# Mutating a minibinder at its interface with ClpS

The target is the ATP-dependent Clp protease adapter protein ClpS from Kineosphaera limosa.

Target sequence: MLVTGAAYGGGVSIAPVEQDQVLGQEVPEADHPWIALVWNDPVNLMTYVTYVFQTYFGYGREKATRLMLDVHHKGRAVVATGSKELMEKHTEALQGYGLWATYQKDE

Starting minibinder sequence: SEEVMRQQEKLVEMLREAKTPEELREAFKKVLKEVKKSGLTKDEMMDALEKMIEETNNFPEEFQEAMLEGATEFLKIIEQ

Predicted starting complex, target first:
Amino acid sequence: MLVTGAAYGGGVSIAPVEQDQVLGQEVPEADHPWIALVWNDPVNLMTYVTYVFQTYFGYGREKATRLMLDVHHKGRAVVATGSKELMEKHTEALQGYGLWATYQKDE
Amino acid sequence: SEEVMRQQEKLVEMLREAKTPEELREAFKKVLKEVKKSGLTKDEMMDALEKMIEETNNFPEEFQEAMLEGATEFLKIIEQ
């Protein structure tokens, strides 16, 4: 049994190619679709959190510091926004740095 | 420069003298006044702020909220 053809018309699950194809078509969703969040975690030092934001996202010192202060003072920070797939990738990367990260739809 | 680093170190030392969280909040008010009249560039102010954040690790847990409050206000001045 062919996994690809018989079960589904190809690429349906792997090809959210249609999502890529409709990026320009779904402008409202591109404006406000998904966010990546970093949560306060007592294991990570403030300076390390700032370093991760600068290194992974390329943020300047001011923005990275502001996000880190939000994590520590407000319990969480929205660190990026964009497509579901991109926020998932960011979340996985941030988890790889040892941060407590999640992603969710921005509503 | 050596003078800038001395100014930055003076600001950090003002925080170290606090013996209670309330004294730390008052020390931050003085720090922010000094920063506003200091002539430090944004990068030099960020250098001082980063040193202050590093000092948070040396304070007892009860001081941490006051440090975060002060650091947040300092960053607002820098971002203006």

All structures here are computer models of the binder with its target, and all binding outcomes are predictions drawn from them, not measurements.

## Trial 1: p.Leu75Trp

Leu75, in the binder's fourth helix, rests against the target's Thr65 and Arg66. With tryptophan in its place, the design is predicted to bind more weakly, so the starting sequence is kept.

Trp75 spreads across the target's Glu62, Thr65, Arg66 and Leu69, but its neighbors pay for it. The binder's Leu68 leaves target His73, Ala71 leaves target Leu69, and Glu79 loses its salt bridge to target Arg66. The bulky ring probably props the helix away from its other partners.

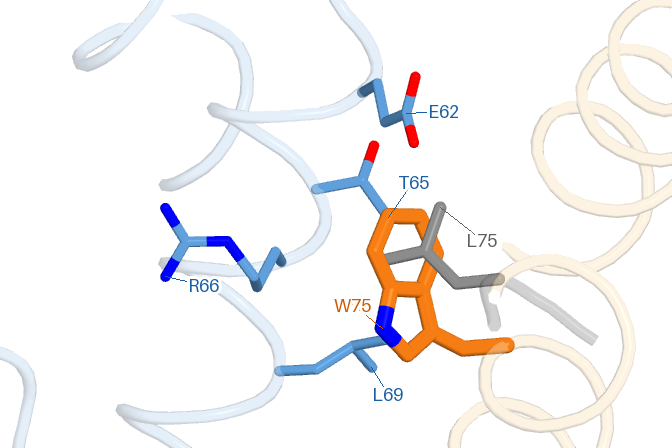
The p.Leu75Trp site, with the old side chain in gray, the new one in orange, and target Glu62, Thr65, Arg66 and Leu69 in blue. In every panel, a dashed line is a polar contact in that particular model; the text follows the consensus of the predictions, so the two can differ.

## Trial 2: p.Glu50Lys

Glu50, in the binder's third helix, forms a salt bridge with the target's Arg61, as do the binder's Asp43 and Asp47. Lysine reverses its charge. The predicted effect is strongly negative, and the mutation is dropped.

The model no longer places the binder reliably, so there are no new contacts to interpret. A likely cause is the loss of the attraction to Arg61, perhaps compounded by repulsion between two positive side chains.

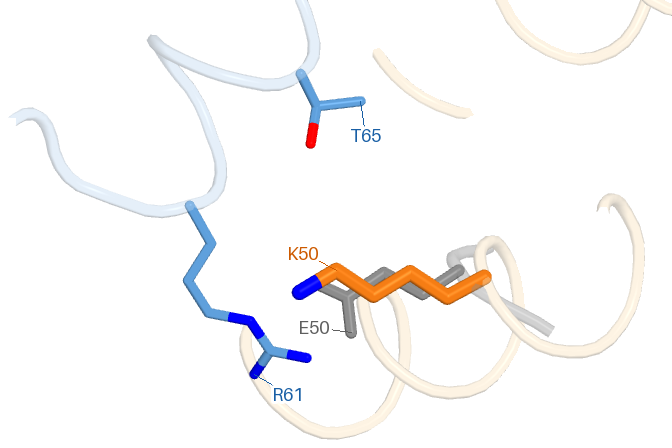
The p.Glu50Lys variant overlaid on the earlier design's pose, near target Arg61 and Thr65.

## Trial 3: p.Asp47Glu/p.Ile78His

The binder's Asp47 pairs with target Arg61, while its Ile78, in the fourth helix, lies against target Glu62. This trial lengthens the acid and replaces the isoleucine with a more polar ring. Predicted binding is greatly reduced, and neither mutation is kept.

No dependable arrangement of the complex emerges. Glutamate preserves the charge but may misplace it, and histidine may fit poorly where isoleucine sat. Either or both could be responsible.

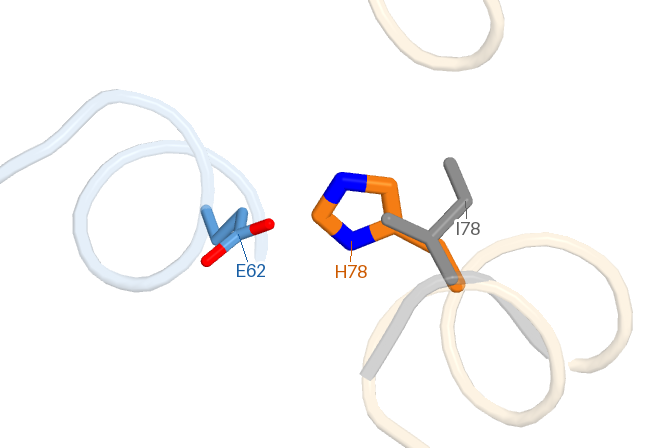
The p.Ile78His site beside target Glu62, with the variant superimposed on the earlier design's pose.

## Trial 4: p.Ile78Met

Here only the binder's Ile78 changes, trading the branched side chain that touches target Glu62 for a flexible, unbranched one. The mutation is predicted to be damaging, and isoleucine stays.

Met78 still lies against Glu62, so the contacts do not explain the loss.

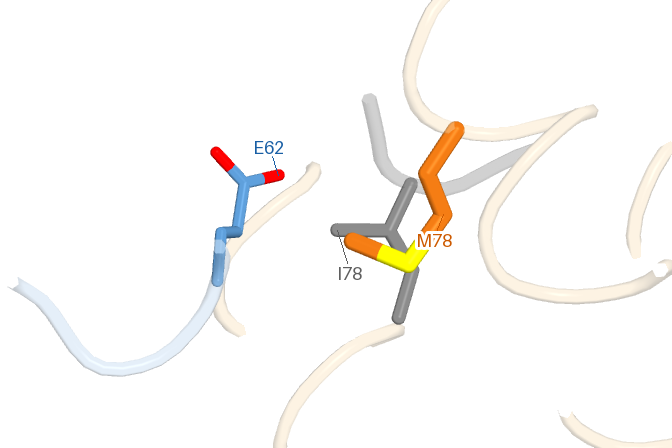
The p.Ile78Met site next to target Glu62.

## Trial 5: p.Ala71Ile

Ala71, in the binder's fourth helix, meets the target's Leu69 with just a methyl group. Isoleucine adds nonpolar bulk. The mutation is predicted to be tolerated, with no clear gain, and the starting sequence remains the best design so far.

Ile71 touches the same leucine and finds no further partner. There appears to be room here, but filling it with a short, branched side chain achieves little.

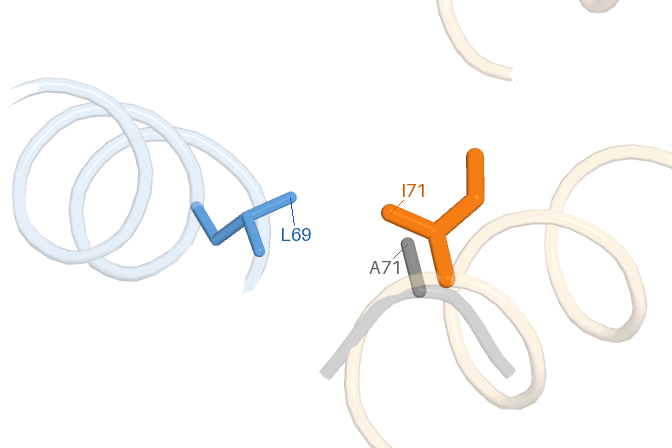
The p.Ala71Ile site facing target Leu69.

## Trial 6: p.Glu50Tyr

The binder's Glu50, salt-bridged to target Arg61, now becomes an uncharged aromatic residue. This design is predicted to bind far more weakly and is set aside.

As with lysine, the binder's position becomes uncertain. Aromatic rings can interact favorably with arginine, but nothing suggests that tyrosine does so here. Since a neutral and a positive replacement both fare badly, the missing negative charge is the simplest shared explanation.

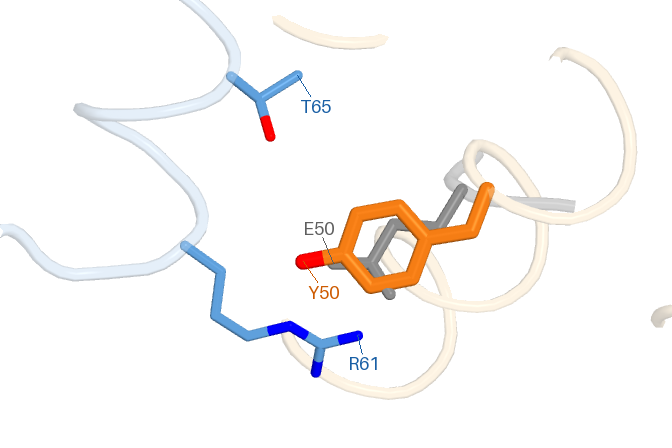
The p.Glu50Tyr variant placed on the earlier design's pose, with target Arg61 and Thr65.

## Trial 7: p.Thr56Ala

Thr56, in the binder's third helix, sits against the target's Met46. Alanine shortens the side chain and removes its hydroxyl. The predicted effect is positive, and this becomes the best design so far.

Ala56 only grazes target Met46, while the binder's Leu75 gains a contact with target Leu69. Removing bulk may let the helices settle better against the target. Alanine also favors a helix more than threonine does, which could contribute.

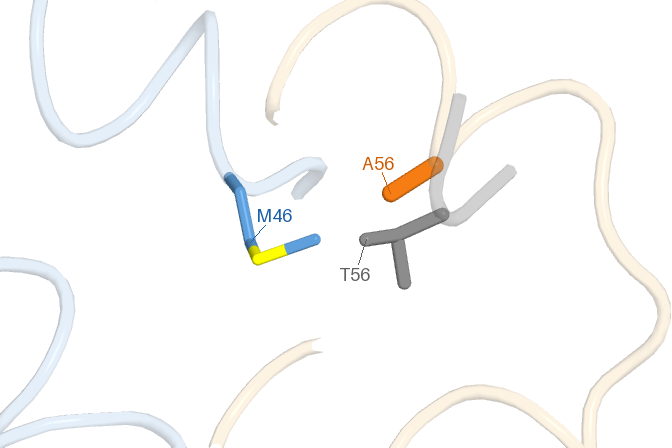
The p.Thr56Ala site beside target Met46.

## Trial 8: p.Leu75Asn

In the design carrying Ala56, the binder's Leu75 touches target Thr65, Arg66 and Leu69. Asparagine is roughly similar in size but polar. The mutation is predicted to be severely damaging, so leucine is retained.

Asn75 hydrogen-bonds to the backbone of target Glu62 and still touches Thr65, but lets go of Arg66 and Leu69. Contacts gained elsewhere, including binder Met46 with target Thr65, do not compensate. Together with the tryptophan result, this suggests that the site needs a nonpolar side chain of moderate size.

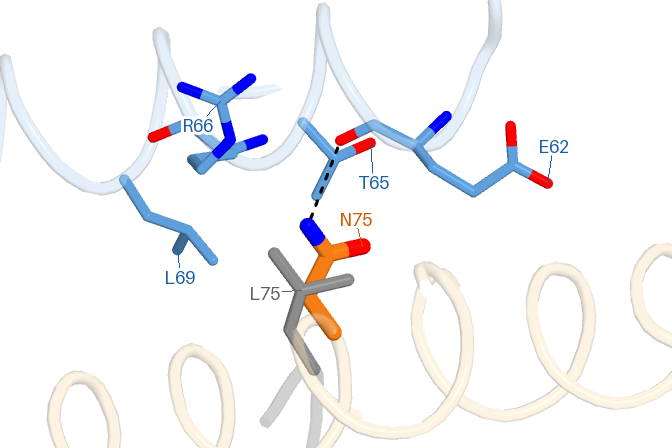
The p.Leu75Asn site among target Glu62, Thr65, Arg66 and Leu69.

## Trial 9: p.Ala71Met

The binder's Ala71, which faces target Leu69, is replaced by long, flexible methionine. Predicted binding is improved, and Met71 joins Ala56 in the best design so far.

Met71 keeps the contact with Leu69 and extends to the target's Met46. The binder's Glu65 also gains a hydrogen bond to target His73. Because isoleucine made no difference here, reach and flexibility probably matter more than nonpolar character alone.

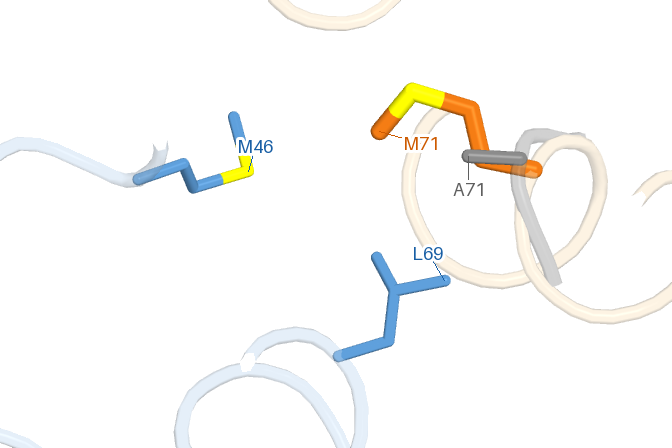
The p.Ala71Met site with target Met46 and Leu69.

## Trial 10: p.Asn57Gln/p.Gln64Leu

Asn57, in the binder's third helix, just brushes Leu45 in a target loop. Gln64, in the fourth helix, has similarly slight contact with target Met46. With the first lengthened and the second made nonpolar, the design is predicted to bind more tightly. Both mutations are carried forward.

Gln57 lies against target Leu45 and Thr47, and it hydrogen-bonds to the backbone of Met46 and Thr47 and to the Thr47 side chain. Leu64 remains at the margin of Met46. An extra methylene group seems to bring the amide at position 57 within reach of its partners. That is a plausible source of the gain, although neither mutation is tested alone.

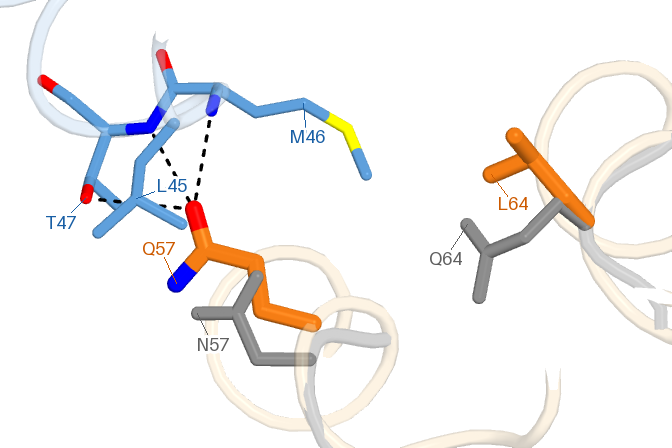
The p.Asn57Gln/p.Gln64Leu sites with target Leu45, Met46 and Thr47.

## Trial 11: p.Glu79Gln

Glu79, near the end of the binder's fourth helix, forms a salt bridge with target Arg66. Glutamine keeps its shape and removes its charge. Predicted binding is essentially unchanged, and the best design so far keeps glutamate.

Gln79 gives up the bridge and only skims target Glu62. This ion pair appears to contribute little, perhaps because water competes for charges near the end of the helix.

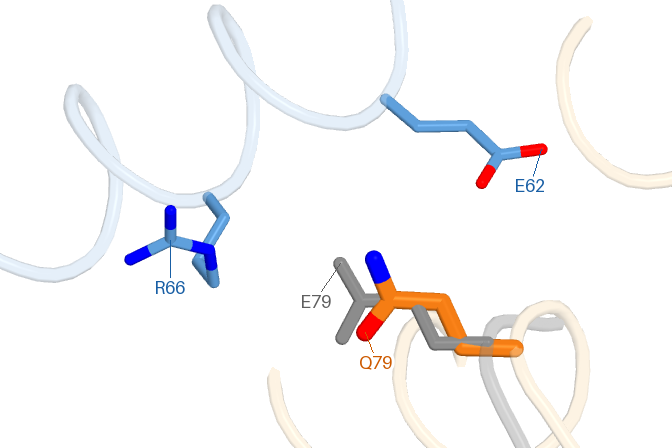
The p.Glu79Gln site near target Glu62 and Arg66.

## Trial 12: p.Leu75Ala/p.Glu79Ser

This trial shortens the binder's Leu75, which covers target Thr65, Arg66 and Leu69, and its Glu79, which pairs with Arg66. The predicted effect is sharply negative, and the pair is discarded.

Ala75 hardly reaches target Leu69, and Ser79 hydrogen-bonds to target Glu62. Although binder Leu49 gains a contact with target Thr65, Asp43 loses its salt bridge to target Arg61. The binder's Gln57 also loses its hold on target Leu45 and the Met46 backbone. Since the bridge at position 79 seemed dispensable, the missing leucine is the likelier cause, but the effects are not separated.

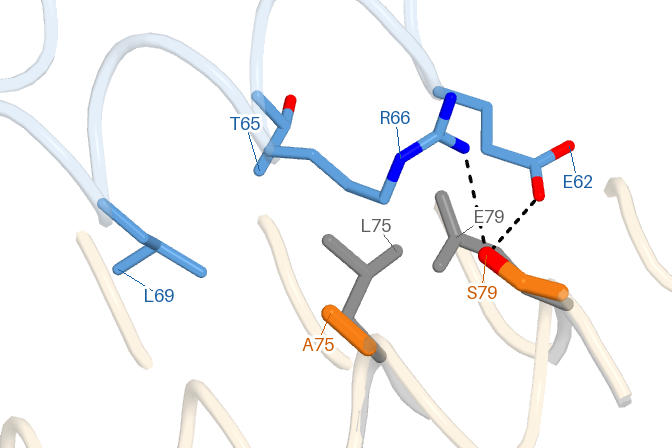
The p.Leu75Ala/p.Glu79Ser sites with target Glu62, Thr65, Arg66 and Leu69.

## Trial 13: p.Lys42Phe/p.Glu50Ala

In the binder's third helix, Lys42 makes marginal contact with target Glu62, and Glu50 bridges to target Arg61. Both become nonpolar. The design is predicted to bind much more weakly, and neither change is adopted.

The model cannot settle on a trustworthy complex. This has happened with every replacement of Glu50, which points to the lost acid, though Phe42 may add harm of its own.

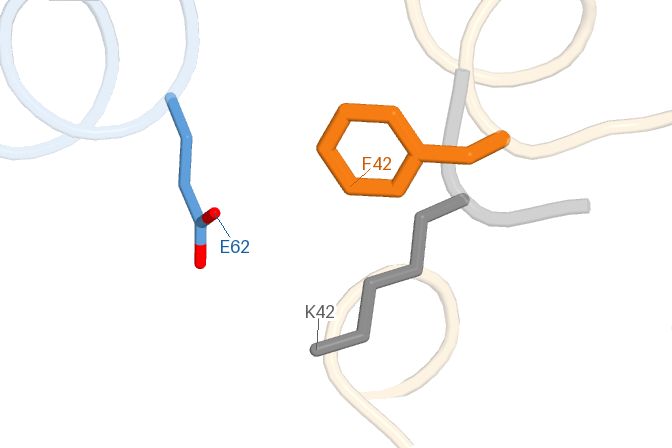
The p.Lys42Phe site near target Glu62.

## Trial 14: p.Glu69Thr

Glu69, in the binder's fourth helix, is only loosely in touch with target His73. Threonine offers a shorter, uncharged side chain. The predicted effect is about neutral, and the mutation is not carried forward.

Thr69 forms a hydrogen bond to His73. The binder's Glu65 already bonds to that histidine in the best design so far, and another bond may do little more than replace one to water.

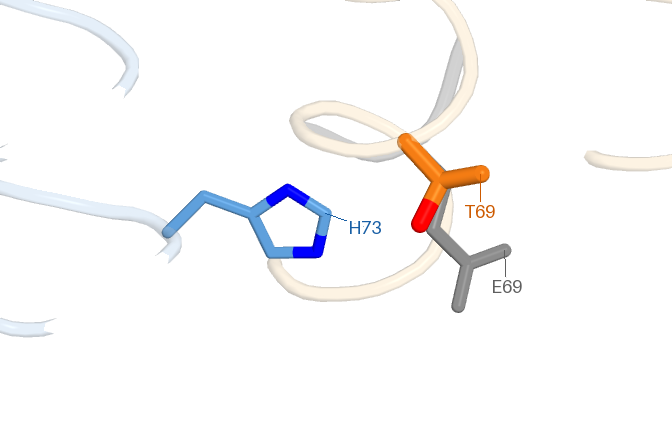
The p.Glu69Thr site beside target His73.

## Trial 15: p.Glu65Val/p.Leu68Arg

The binder's Glu65 hydrogen-bonds to target His73, and its Leu68 nestles against target His72 and His73. One becomes nonpolar and the other positively charged. Together they are predicted to be highly damaging, so both original residues stay.

Val65 has no consistent partner on the target. Arg68 still touches both histidines and adds a hydrogen bond to the His72 backbone, but binder Ile53 separates from target Met46. The lost bond at position 65 and the cost of partly burying a charge at 68 could each contribute.

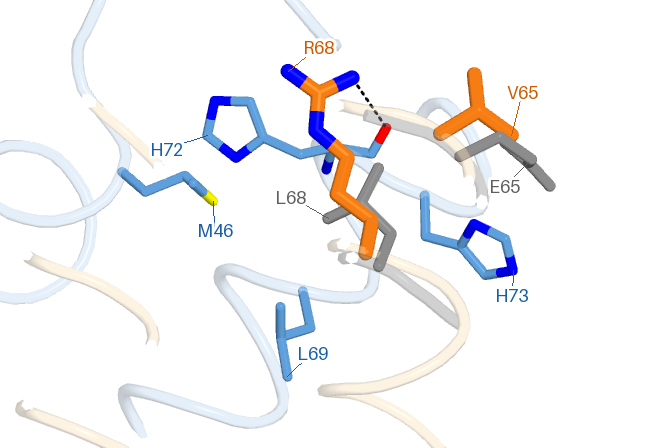
The p.Glu65Val/p.Leu68Arg sites with target Met46, Leu69, His72 and His73.

## Trial 16: p.Lys42Asn/p.Met71Gln

The binder's Lys42 lies at the fringe of target Glu62, and its Met71 now rests mainly on target Leu69. Both become polar amides. Predicted binding is reduced, and the best design so far stands.

Asn42 remains peripheral, Gln71 still touches Leu69, and binder Leu68 picks up target Met46. However, the binder's Gln57 loses its contact with target Leu45 and its hydrogen bonds to the backbone of Met46 and Thr47. A polar group may suit the leucine surface poorly and shift the binder, though a role for Asn42 cannot be excluded.

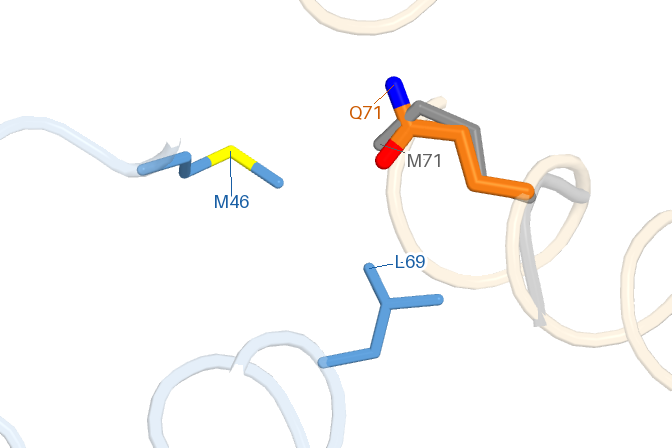
The p.Met71Gln site with target Met46 and Leu69.

## Trial 17: p.Glu79Arg

The binder's Glu79, partner of target Arg66, has its charge reversed. Predicted binding is drastically reduced, and glutamate is kept.

The model gives no reliable placement for this variant. Since neutral glutamine was tolerated, the missing salt bridge is unlikely to be the whole explanation. Repulsion from Arg66, and possibly from the target's nearby Lys63, is more plausible.

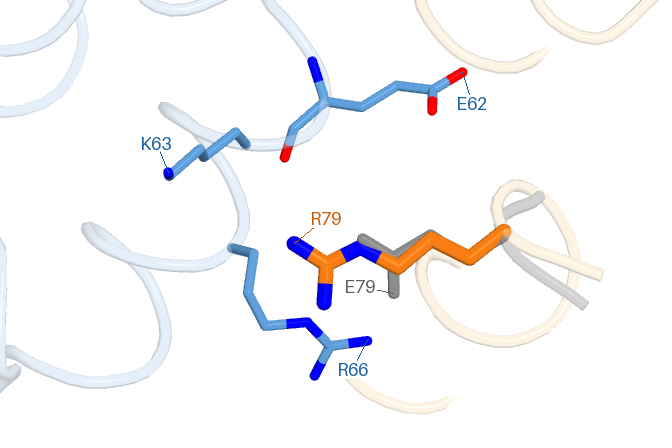
The p.Glu79Arg variant overlaid on the earlier design's pose, near target Glu62, Lys63 and Arg66.

## The final design and what ClpS favors

The best design overall comes from trial 10 and carries p.Thr56Ala/p.Asn57Gln/p.Gln64Leu/p.Ala71Met. It is predicted to bind far more tightly than the starting design, and its interface is modeled with confidence.

Final sequence: SEEVMRQQEKLVEMLREAKTPEELREAFKKVLKEVKKSGLTKDEMMDALEKMIEEAQNFPEEFLEAMLEGMTEFLKIIEQ

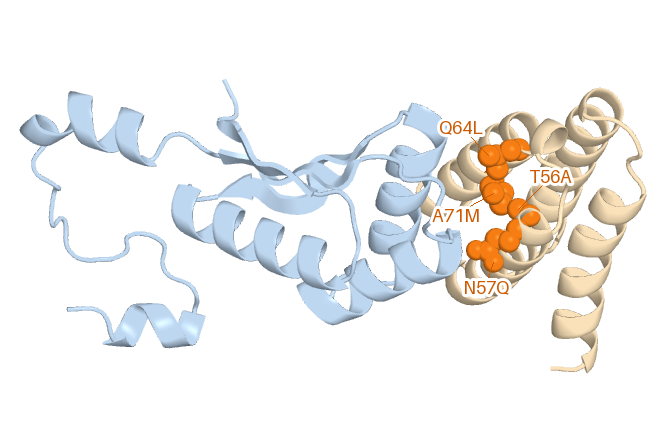
The whole final complex, with the target in pale blue, the binder in pale orange, and side chains that differ from the start as orange spheres.

The predictions favor a cluster of acids around the target's Arg61, supplied by binder Asp43, Asp47 and Glu50. The evidence is strongest for Glu50. Opposite target Arg66, binder position 79 accepts glutamate or neutral glutamine, but not arginine.

They also favor well-fitted nonpolar side chains along the target's helices. On the binder, these are leucine at 75 against target Thr65, Arg66 and Leu69, methionine at 71 against target Leu69, and isoleucine rather than methionine at 78. Small alanine is preferred to threonine at 56. Binder Leu68 covers target His72 and His73, Ile53 meets target Met46 and Met68, and the binder's own Met46 lies along target Arg61, Glu62 and Thr65, though none of these is varied alone.

Among the polar contacts, the favored design has a glutamine at binder position 57, long enough to bond with the target's backbone at Met46 and Thr47, and a glutamate at 65 that bonds to target His73. The predictions argue against removing the acid at 50, placing positive charges opposite the target's arginines, putting an oversized or polar residue at 75, and trading well-fitted nonpolar contact for an extra hydrogen bond.